Engineer: What is the target, and where does the binder sit?

Analyst: A bacterial serine aminopeptidase S33 domain-containing protein, possibly one domain of it. The site combines a helical stretch, E241 to L255, with the strand V220 to Y224 and a few loop residues. It offers acids (E241, D244, E248, E251), greasy side chains (F249, L253, L255) and some positive charge (K51, R245).

Engineer: The binder is a nanobody. Here are the sequences, each numbered sequentially along its chain.

Target: MSTQGNPFLHNPHLDGDAFFWPAGRTGILLSHGFTATTAEIRPLAEKLHEKGYTVAAPLLPGHGTSPEDLNRVRWQDWARCGQDTLDRLFETCERVLVGGESMGGLLALTLASQNPKVAGLLLYAPAIVLNMGPADLAKLYLGAPFVTQVPRASLDNGQSWQGYPGLPLKGAIELLAFGKATRAQLSKIHQPLLLFQGRFDTTVAPKAGDIILDGVASTVKTRYWMEKSHHTLTLDVELDEIADRTIEFIEQLLLH

Starting binder: EVQLQASGGGFVQPGGSLRLSCAASGYPVSRVSMGWFRQAPGKEREFVSAIRGLSKGTTYYADSVKGRFTISRDNSKNTVYLQMNSLRAEDTATYYCAPVWWYNDDSVTPMYDYWGQGTQVTVSS

Co-folded model of the target and the binder:
């Protein structure tokens, strides 16, 4: 049940459970990335909540439990969880933004495409296109029927990160399917959009941001390149600037 | 609900100075990005200067005004200023202030299609 003390997780002492922090009538849904827990977005969520925003962060299906659980879910389960969280935010908030890191960015895009009432998007290294070559893809598809997970390199920023230390292969295939489904719906997105990309990100392909910005129907599109950051932006060295730019965007949007 | 009042325009000789003010009500200028724009008769509205919200307050200028104009903000008065020095005939225009969206680190667009009255600056020899 709880992420704390779970032996399947790297850094099991961290709190990666779902949370809902009430405050003002502007709500923010923040979603964590693939294999992670809410621990990776909690520092950003704290800064946003301190400014008076209601913040909700789901623990997505298959995460924070076991790699086998992540290999059993479909991306529609992630989408349903996000939709339920969004519906809960609308019970008390007059405006809700959706955001997320990596896979959580895909969820934000999906929710915005399906919910015109969403006021804006907050995207942190969204995983629309991964930095994978044909050999990487072959290893993934050929291995997945036989192997639950494979080892992977350390996180690229050295920060405290909670999640599965390996890469669950069937879950990773589902992440690729989610990216494809999300990309097909970009033209339905009209809301103001804020996008961050890290210059040292080796997980998400550099062109991912261009694909999003060219694909959405939004007239307000803001992108910042984080010149010192890797993939997990919300745990990297530029978090304070990311939070400031996020708050600036939200405050500007509230005028609109 | 957002109210912006640009003021401080007037007639001035070339080489002179003016300071424009943009008083805001209904929201704190300390939290949002603000910009100055101008429109000369028969011309399209053009960007002049912008200042980022929050504590950094980084400033940006059109090439045509760099070194002559200075944007600033007084958070206690909820007001943004444009100090215009070394004025030229080409600076003659109606000046407007507006909140802005950023495209990236140094490019902005006004948030609203409607601009209000603005303040006239006339530089005449």
């Amino acid at each position: 049940m709880s992420t704390q003390g779970n032996p399947f997780l790297h850094n099991p002492h961290l709190d990666g459970d779902a949370f809902f922090w009430p405050a003002g009538r502007t709500g923010i849904l923040l979603s964590h990335g693939f294999t992670a827990t809410t621990a990776e977005i909690r520092p950003l969520a704290e800064k946003l909540h301190e400014k008076g925003y209601t913040v909700a962060a789901p623990l997505l299906p298959g995460h924070g439990t076991s790699p086998e659980d992540l290999n059993r879910v479909r991306w529609q389960d992630w989408a349903r969880c996000g939709q339920d969280t969004l519906d809960r935010l609308f019970e008390t908030c007059e405006r809700v933004l959706v955001g997320g890191e990596s896979m959580g960015g895909l969820l934000a895009l999906t929710l915005a495409s399906q919910n015109p009432k969403v006021a804006g998007l907050l995207l942190y290294a969204p995983a629309i296109v991964l930095n994978m070559g044909p050999a990487d893809l072959a290893k993934l598809y050929l291995g997945a029927p036989f192997v639950t997970q494979v080892p992977r390199a350390s996180l690229d920023n050295g920060q405290s990160w909670q999640g599965y230390p390996g890469l669950p292969l069937k879950g990773a295939i589902e992440l690729l399917a989610f990216g494809k489904a999300t990309r097909a719906q970009l033209s339905k997105i009209h809301q103001p959009l804020l996008l961050f990309q890290g210059r040292f990100d080796t997980t998400v392909a550099p062109k991912a941001g261009d694909i999003i910005l060219d694909g959405v129907a939004s007239t307000v599109k803001t992108r910042y390149w984080m010149e010192k950051s890797h993939h997990t932006l919300t745990l990297d060295v530029e978090l304070d600037e990311i939070a400031d730019r996020t708050i600036e965007f939200i405050e500007q949007l509230l005028l609109h | 609900e957002v109210q912006l009042q640009a003021s401080g325009g007037g007639f001035v000789q070339p080489g002179g100075s003016l300071r424009l003010s943009c008083a805001a009500s209904g929201y704190p200028v300390s939290r949002v990005s603000m910009g100055w724009f101008r429109q000369a008769p028969g011309k399209e509205r053009e960007f002049v200067s912008a200042i980022r919200g929050l504590s950094k307050g980084t400033t940006y200028y059109a090439d045509s005004v760099k070194g002559r104009f200075t944007i600033s903000r007084d958070n206690s008065k909820n007001t943004v200023y444009l100090q215009m020095n070394s004025l030229r005939a080409e600076d003659t225009a109606t000046y407007y202030c507006a909140p802005v969206w950023w495209y990236n680190d140094d490019s902005v667009t006004p948030m609203y299609d409607y601009w209000g009255q603005g303040t006239q600056v006339t530089v005449s020899s």

Analyst: Structures and binding effects alike are model predictions here, not experimental findings. In the starting pose, CDR1 and CDR2 meet the helix, while CDR3 reaches both helix and strand.

Engineer: First variant: V32F, W102F and M111V together. The binder's V32 touches the target's E251, Q252 and L255, W102 makes a backbone H-bond to T222, and M111 sits against Q252, L255 and H256. Would ordering these swaps give me a better binder than I have now?

Analyst: No, a much worse binder is predicted, so the start remains the running best. The model settles on no reliable pose, so new contacts can't be read. The three swaps share the blame.

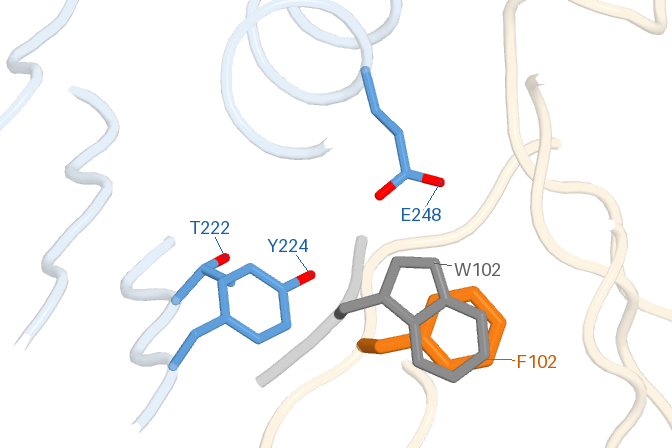
The binder's W102F swap near target residues T222, Y224 and E248, laid onto the earlier design's pose; old side chain gray, new one orange, target residues blue. These views use one predicted model apiece and draw its polar contacts as dashes; the text follows the consensus of the predictions, so the two can differ.

Engineer: Next, Y112E alone. Y112's side chain H-bonds to the backbone of the target's L255. State whether it is favourable or unfavourable for binding.

Analyst: Favourable, by prediction, and it becomes the running best. E112 has no lasting contact with the target, but the binder's Y114 now H-bonds to the L255 backbone through its side chain. That probably makes Y112 dispensable, though it doesn't fully explain a gain.

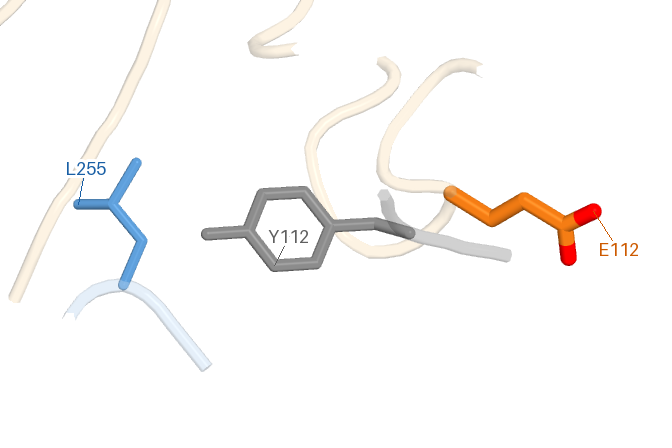
The binder's Y112E swap, with target residue L255.

Engineer: Then Y114A on that background. Y114 has the H-bond to the L255 backbone and also packs against L255. Would one anticipate this variant to bind the target less well than the running best?

Analyst: Yes, much weaker binding is anticipated by the model, and the swap is dropped. The pose is unreliable. Alanine has neither the aromatic ring nor the hydroxyl, so it likely can't replace either contact.

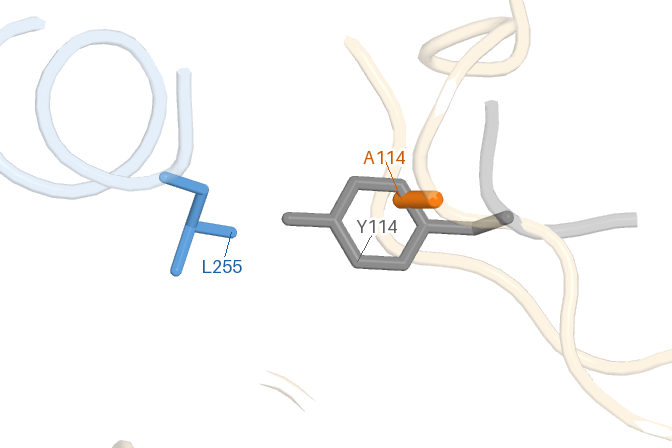
The binder's Y114A swap, with target residue L255.

Engineer: Now V32A, G53D and P99R together. V32 touches the target's E251, Q252 and L255, G53 makes a backbone H-bond to E248, and P99 rests on L255. Is the trio an upgrade?

Analyst: No, a steep downgrade is predicted, and Y112E stays the running best. Again no dependable pose emerges. An aspartate at 53 would put negative charge near the target's E248, a plausible problem, but the trio can't be separated.

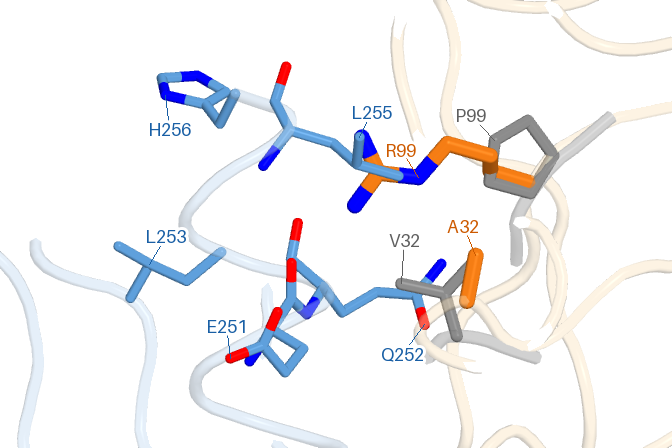
The binder's P99R and V32A swaps near target residues E251, Q252, L253, L255 and H256, laid onto the earlier design's pose.

Engineer: R52I is a single swap. R52 forms a salt bridge with the target's E248, H-bonds to Y224 and packs on Y224 and R245, despite the like charge of R245. In which direction does R52I push binding?

Analyst: Sharply downward, in the model's estimate, so R52 stays. There is no trustworthy pose to inspect. Isoleucine carries no charge, so the salt bridge must go, which is the likeliest reason.

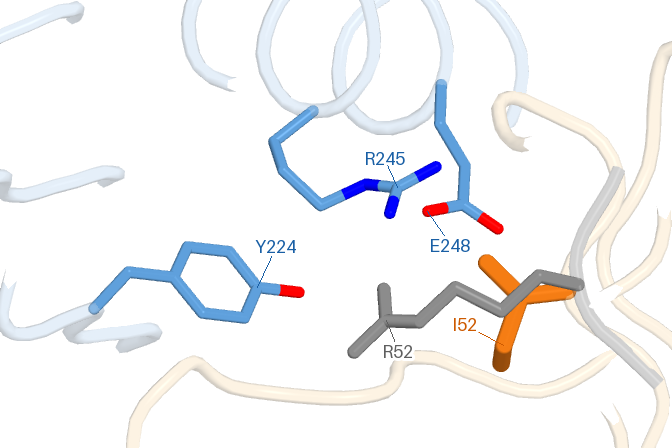
The binder's R52I swap near target residues Y224, R245 and E248, laid onto the earlier design's pose.

Engineer: S33K, then. S33's side chain H-bonds to the target's E248, and its backbone H-bonds to Q252. Is a lysine likely to strengthen binding?

Analyst: No, it probably weakens it, and by a lot, so it isn't kept. In the predicted pose K33 only grazes Q252. Nearby, the binder's R52 bridges to E241 but loses Y224, and W101 comes off F249, while W102 gains contact with E248. The longer lysine probably disturbs its neighbours, even with acids close by.

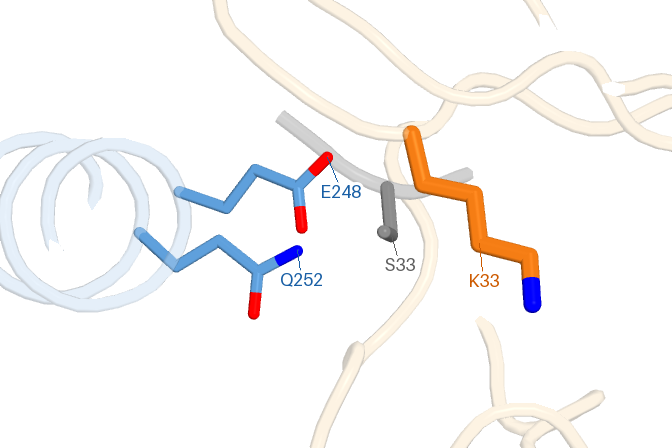
The binder's S33K swap, with target residues E248 and Q252.

Engineer: Another trio: V32R, S33G and W101Y. V32 and S33 have the contacts already described, and W101 packs on the target's V220, F249, Q252 and L253. Would ordering it give me a better binder than I have now?

Analyst: No, a far worse one is expected, and the running best is unchanged. The pose can't be trusted. Tyrosine is smaller than tryptophan and may fill the greasy area less well, but the other two swaps could matter as much.

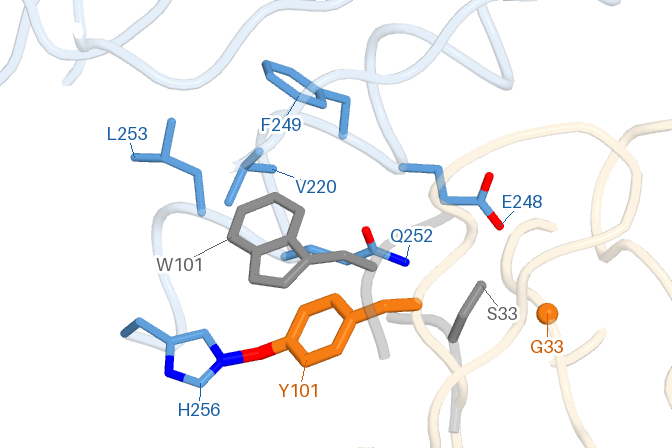
The binder's W101Y and S33G swaps, with target residues V220, E248, F249, Q252, L253 and H256.

Engineer: Back to position 52 with R52M. The arginine still holds the target's E248, Y224 and R245. State whether methionine is favourable or unfavourable for binding.

Analyst: Unfavourable, and strongly so, by prediction; the arginine is retained. No clear pose results. Methionine is long and flexible but uncharged, so lost charge is again the likely cause, as it would be for R52I.

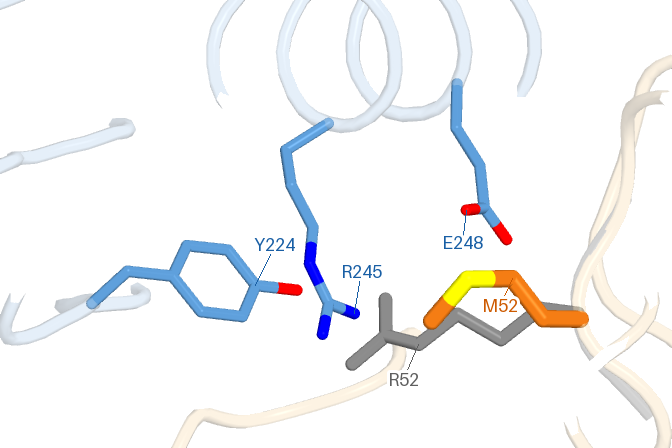
The binder's R52M swap, with target residues Y224, R245 and E248.

Engineer: W101K tests position 101 alone, where the tryptophan packs on the target's V220, F249, Q252 and L253. Would one anticipate this variant to bind the target less well than the running best?

Analyst: Yes, much weaker binding is anticipated by the model, and W101 stays. The prediction gives no firm pose. Lysine puts a charge where a broad aromatic ring met mostly greasy residues, a probable mismatch.

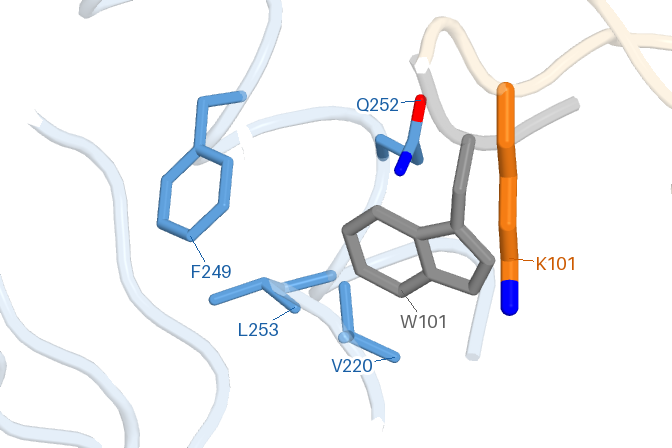
The binder's W101K swap, with target residues V220, F249, Q252 and L253.

Engineer: Now P99I, Y103I and N104D together. P99 rests on the target's L255, Y103 pairs backbone to backbone with R223, and N104 lies lightly near R223 and Y224. Is that an upgrade?

Analyst: No, more of a sidegrade in the predictions, so it isn't carried forward. I99 makes only slight contact with L255, I103 keeps the backbone pairing, and D104 stays lightly placed as before. The binder's V32 loses E251 and L255. Position 103 perhaps tolerates a new side chain because its main contact is through the backbone.

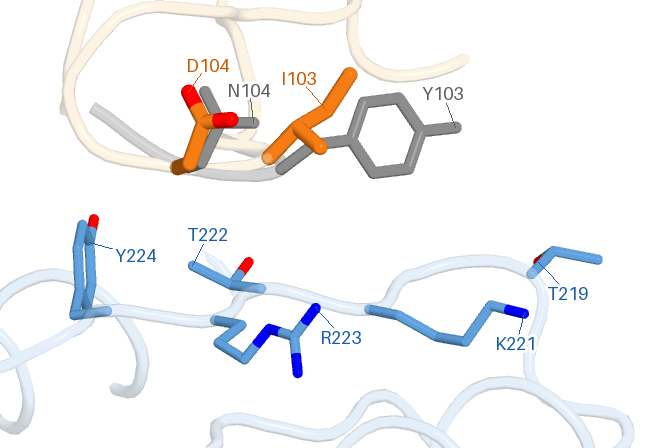
The binder's Y103I and N104D swaps, with target residues T219, K221, T222, R223 and Y224.

Engineer: Y103R by itself, then. The tyrosine has that same backbone pairing with the target's R223. In which direction does the swap push binding?

Analyst: Upward, the model predicts, and the running best now carries Y112E and Y103R. R103 keeps the pairing, while the binder's L54 loses contact with D244. Those contacts don't explain the improvement.

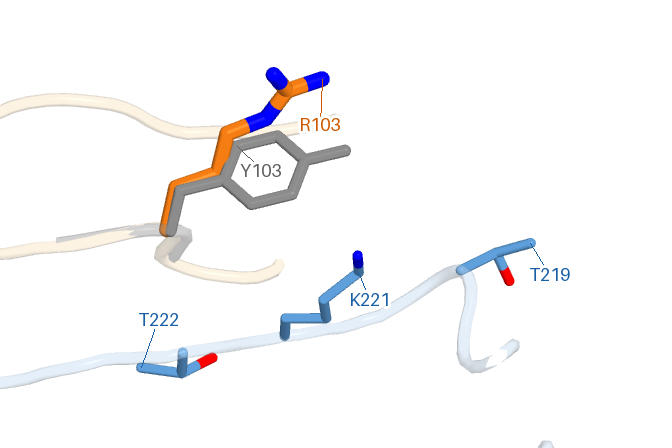
The binder's Y103R swap, with target residues T219, K221 and T222.

Engineer: On that background, G53A, W102F and N104S. G53 lightly touches the target's E248, W102 has its backbone H-bond to T222, and N104 sits lightly by R223 and Y224. Is this likely to strengthen binding?

Analyst: No, it probably weakens it considerably, and the running best stands. A53 gains a backbone H-bond to R245 and packs on E248, but F102 loses its bond to T222 and S104 only skims R223. The binder's S33 and R103 also lose backbone bonds, to Q252 and R223. New contacts by R31 and L54 don't appear to compensate, and no single swap can be blamed.

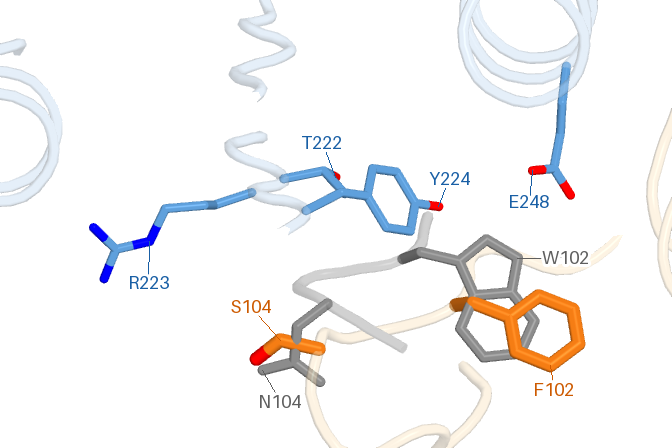
The binder's W102F and N104S swaps, with target residues T222, R223, Y224 and E248.

Engineer: Next, W102F, R103Y and N104D, which puts the original tyrosine back at 103. W102 and R103 have backbone bonds to the target's T222 and R223, and N104 is loosely placed. Would ordering it give me a better binder than I have now?

Analyst: No, a much worse binder is predicted, so R103 stays in the running best. F102 keeps its T222 bond, but Y103 loses the pairing with R223, and D104 makes only light contacts. The binder's D105 also loses a salt bridge with R245, despite new CDR2 contacts with D244 and R245. The swaps remain entangled.

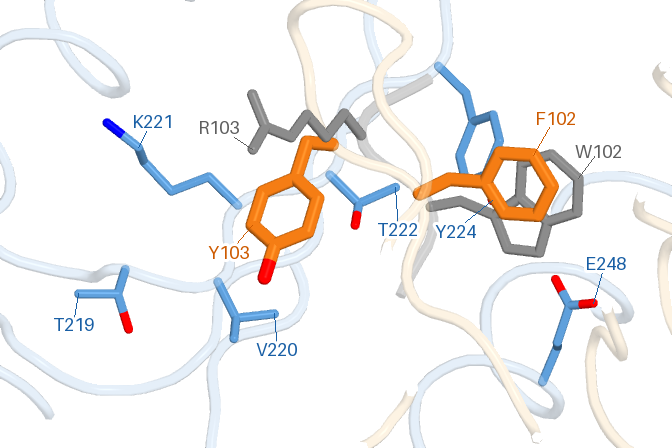
The binder's W102F and R103Y swaps, with target residues T219, V220, K221, T222, Y224 and E248.

Engineer: W102F alone should separate one of them. W102's listed contact is the backbone H-bond to the target's T222. State whether it is favourable or unfavourable for binding.

Analyst: Unfavourable, with a large predicted loss, so the tryptophan stays. F102 keeps the T222 bond. The likelier cause is phenylalanine's smaller ring, which can't cover as much surface. The binder's R103 and D105 lose their bonds to R223 and R245, while S33, G53 and L54 gain contacts on the helix.

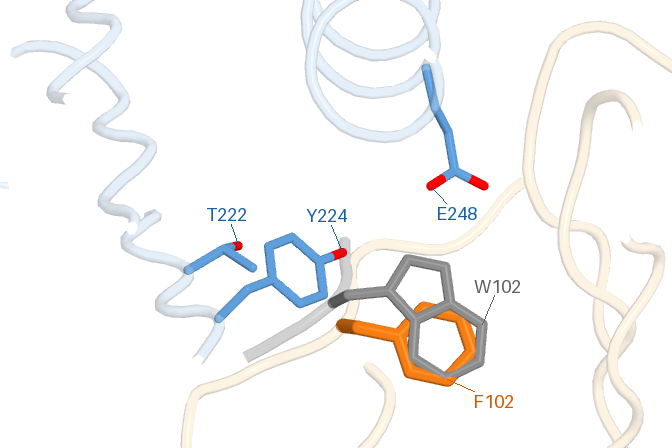
The binder's W102F swap, with target residues T222, Y224 and E248.

Engineer: W102F again, now with R103I and M111P. W102 and R103 have their backbone bonds to the target's T222 and R223, and M111 packs on Q252, L255 and H256. Would one anticipate this variant to bind the target less well than the running best?

Analyst: Yes, weaker binding is anticipated by the model, a plain drop, and nothing is carried forward. Both backbone bonds survive, but P111 has no lasting contact and the binder's Y114 no longer packs on L255. Less greasy contact there may contribute, alongside the smaller ring at 102.

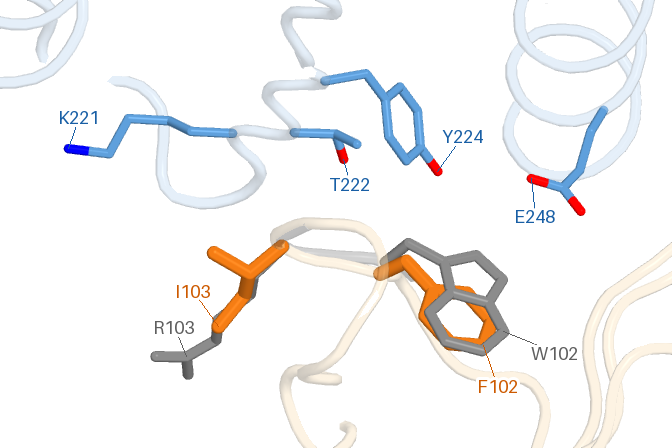
The binder's W102F and R103I swaps, with target residues K221, T222, Y224 and E248.

Engineer: Now CDR1: Y27F, V32N and S33L. Y27 H-bonds to the target's E251 and packs on L255, V32 touches E251, Q252 and L255, and S33 bonds to E248 by side chain and Q252 by backbone. Is the trio an upgrade?

Analyst: Yes, a predicted upgrade, and all three swaps join the running best. F27 still packs on L255 without the E251 bond, N32 keeps only Q252, and L33 packs on E248 while retaining its backbone bond to Q252. G53 and L54 gain contacts with R245 and D244, though R103 and D105 lose theirs with R223 and R245. L33's greasy bulk may help, but no swap can be credited separately.

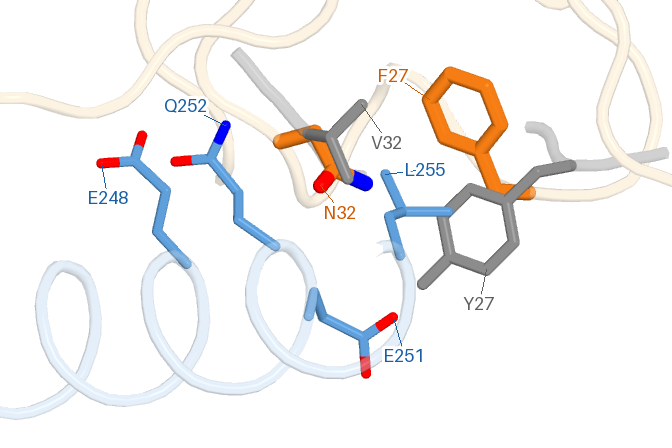
The binder's V32N and Y27F swaps, with target residues E248, E251, Q252 and L255.

Engineer: So which design finishes as the overall best?

Analyst: That last one, carrying Y27F, V32N, S33L, Y103R and Y112E. It is predicted to bind far better than the start.

Final binder: EVQLQASGGGFVQPGGSLRLSCAASGFPVSRNLMGWFRQAPGKEREFVSAIRGLSKGTTYYADSVKGRFTISRDNSKNTVYLQMNSLRAEDTATYYCAPVWWRNDDSVTPMEDYWGQGTQVTVSS

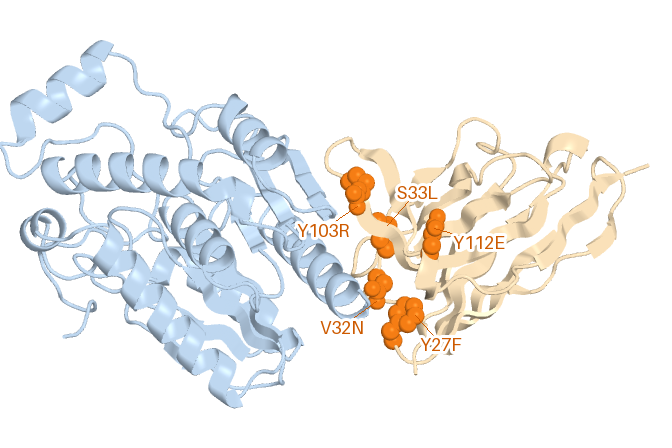
The whole final complex, target pale blue and binder pale orange, with the side chains that differ from the start as orange spheres.

Engineer: What does this target want from a binder?

Analyst: The predictions favor a positive charge at binder position 52, facing the target's E248; both uncharged replacements fail. They favor tryptophan at 101, against V220, F249 and L253, and at 102, beside T222 and Y224. Phenylalanine at 102 is costly even alone. Y114 should keep its ring and hydroxyl for L255.

Engineer: And the more flexible positions?

Analyst: Position 112 accepts glutamate, and 103 favors arginine, whose side chain H-bonds to the T219 backbone in the final model. At 33, lysine is predicted to hurt, while leucine does well alongside F27 and N32, so its own share is unknown. Changes at 53 and 111 appear only in losing combinations, which makes G53 and M111 the cautious choices, not proven needs. Above all, avoid trimming the aromatics at 101, 102 and 114 or removing the charge at 52.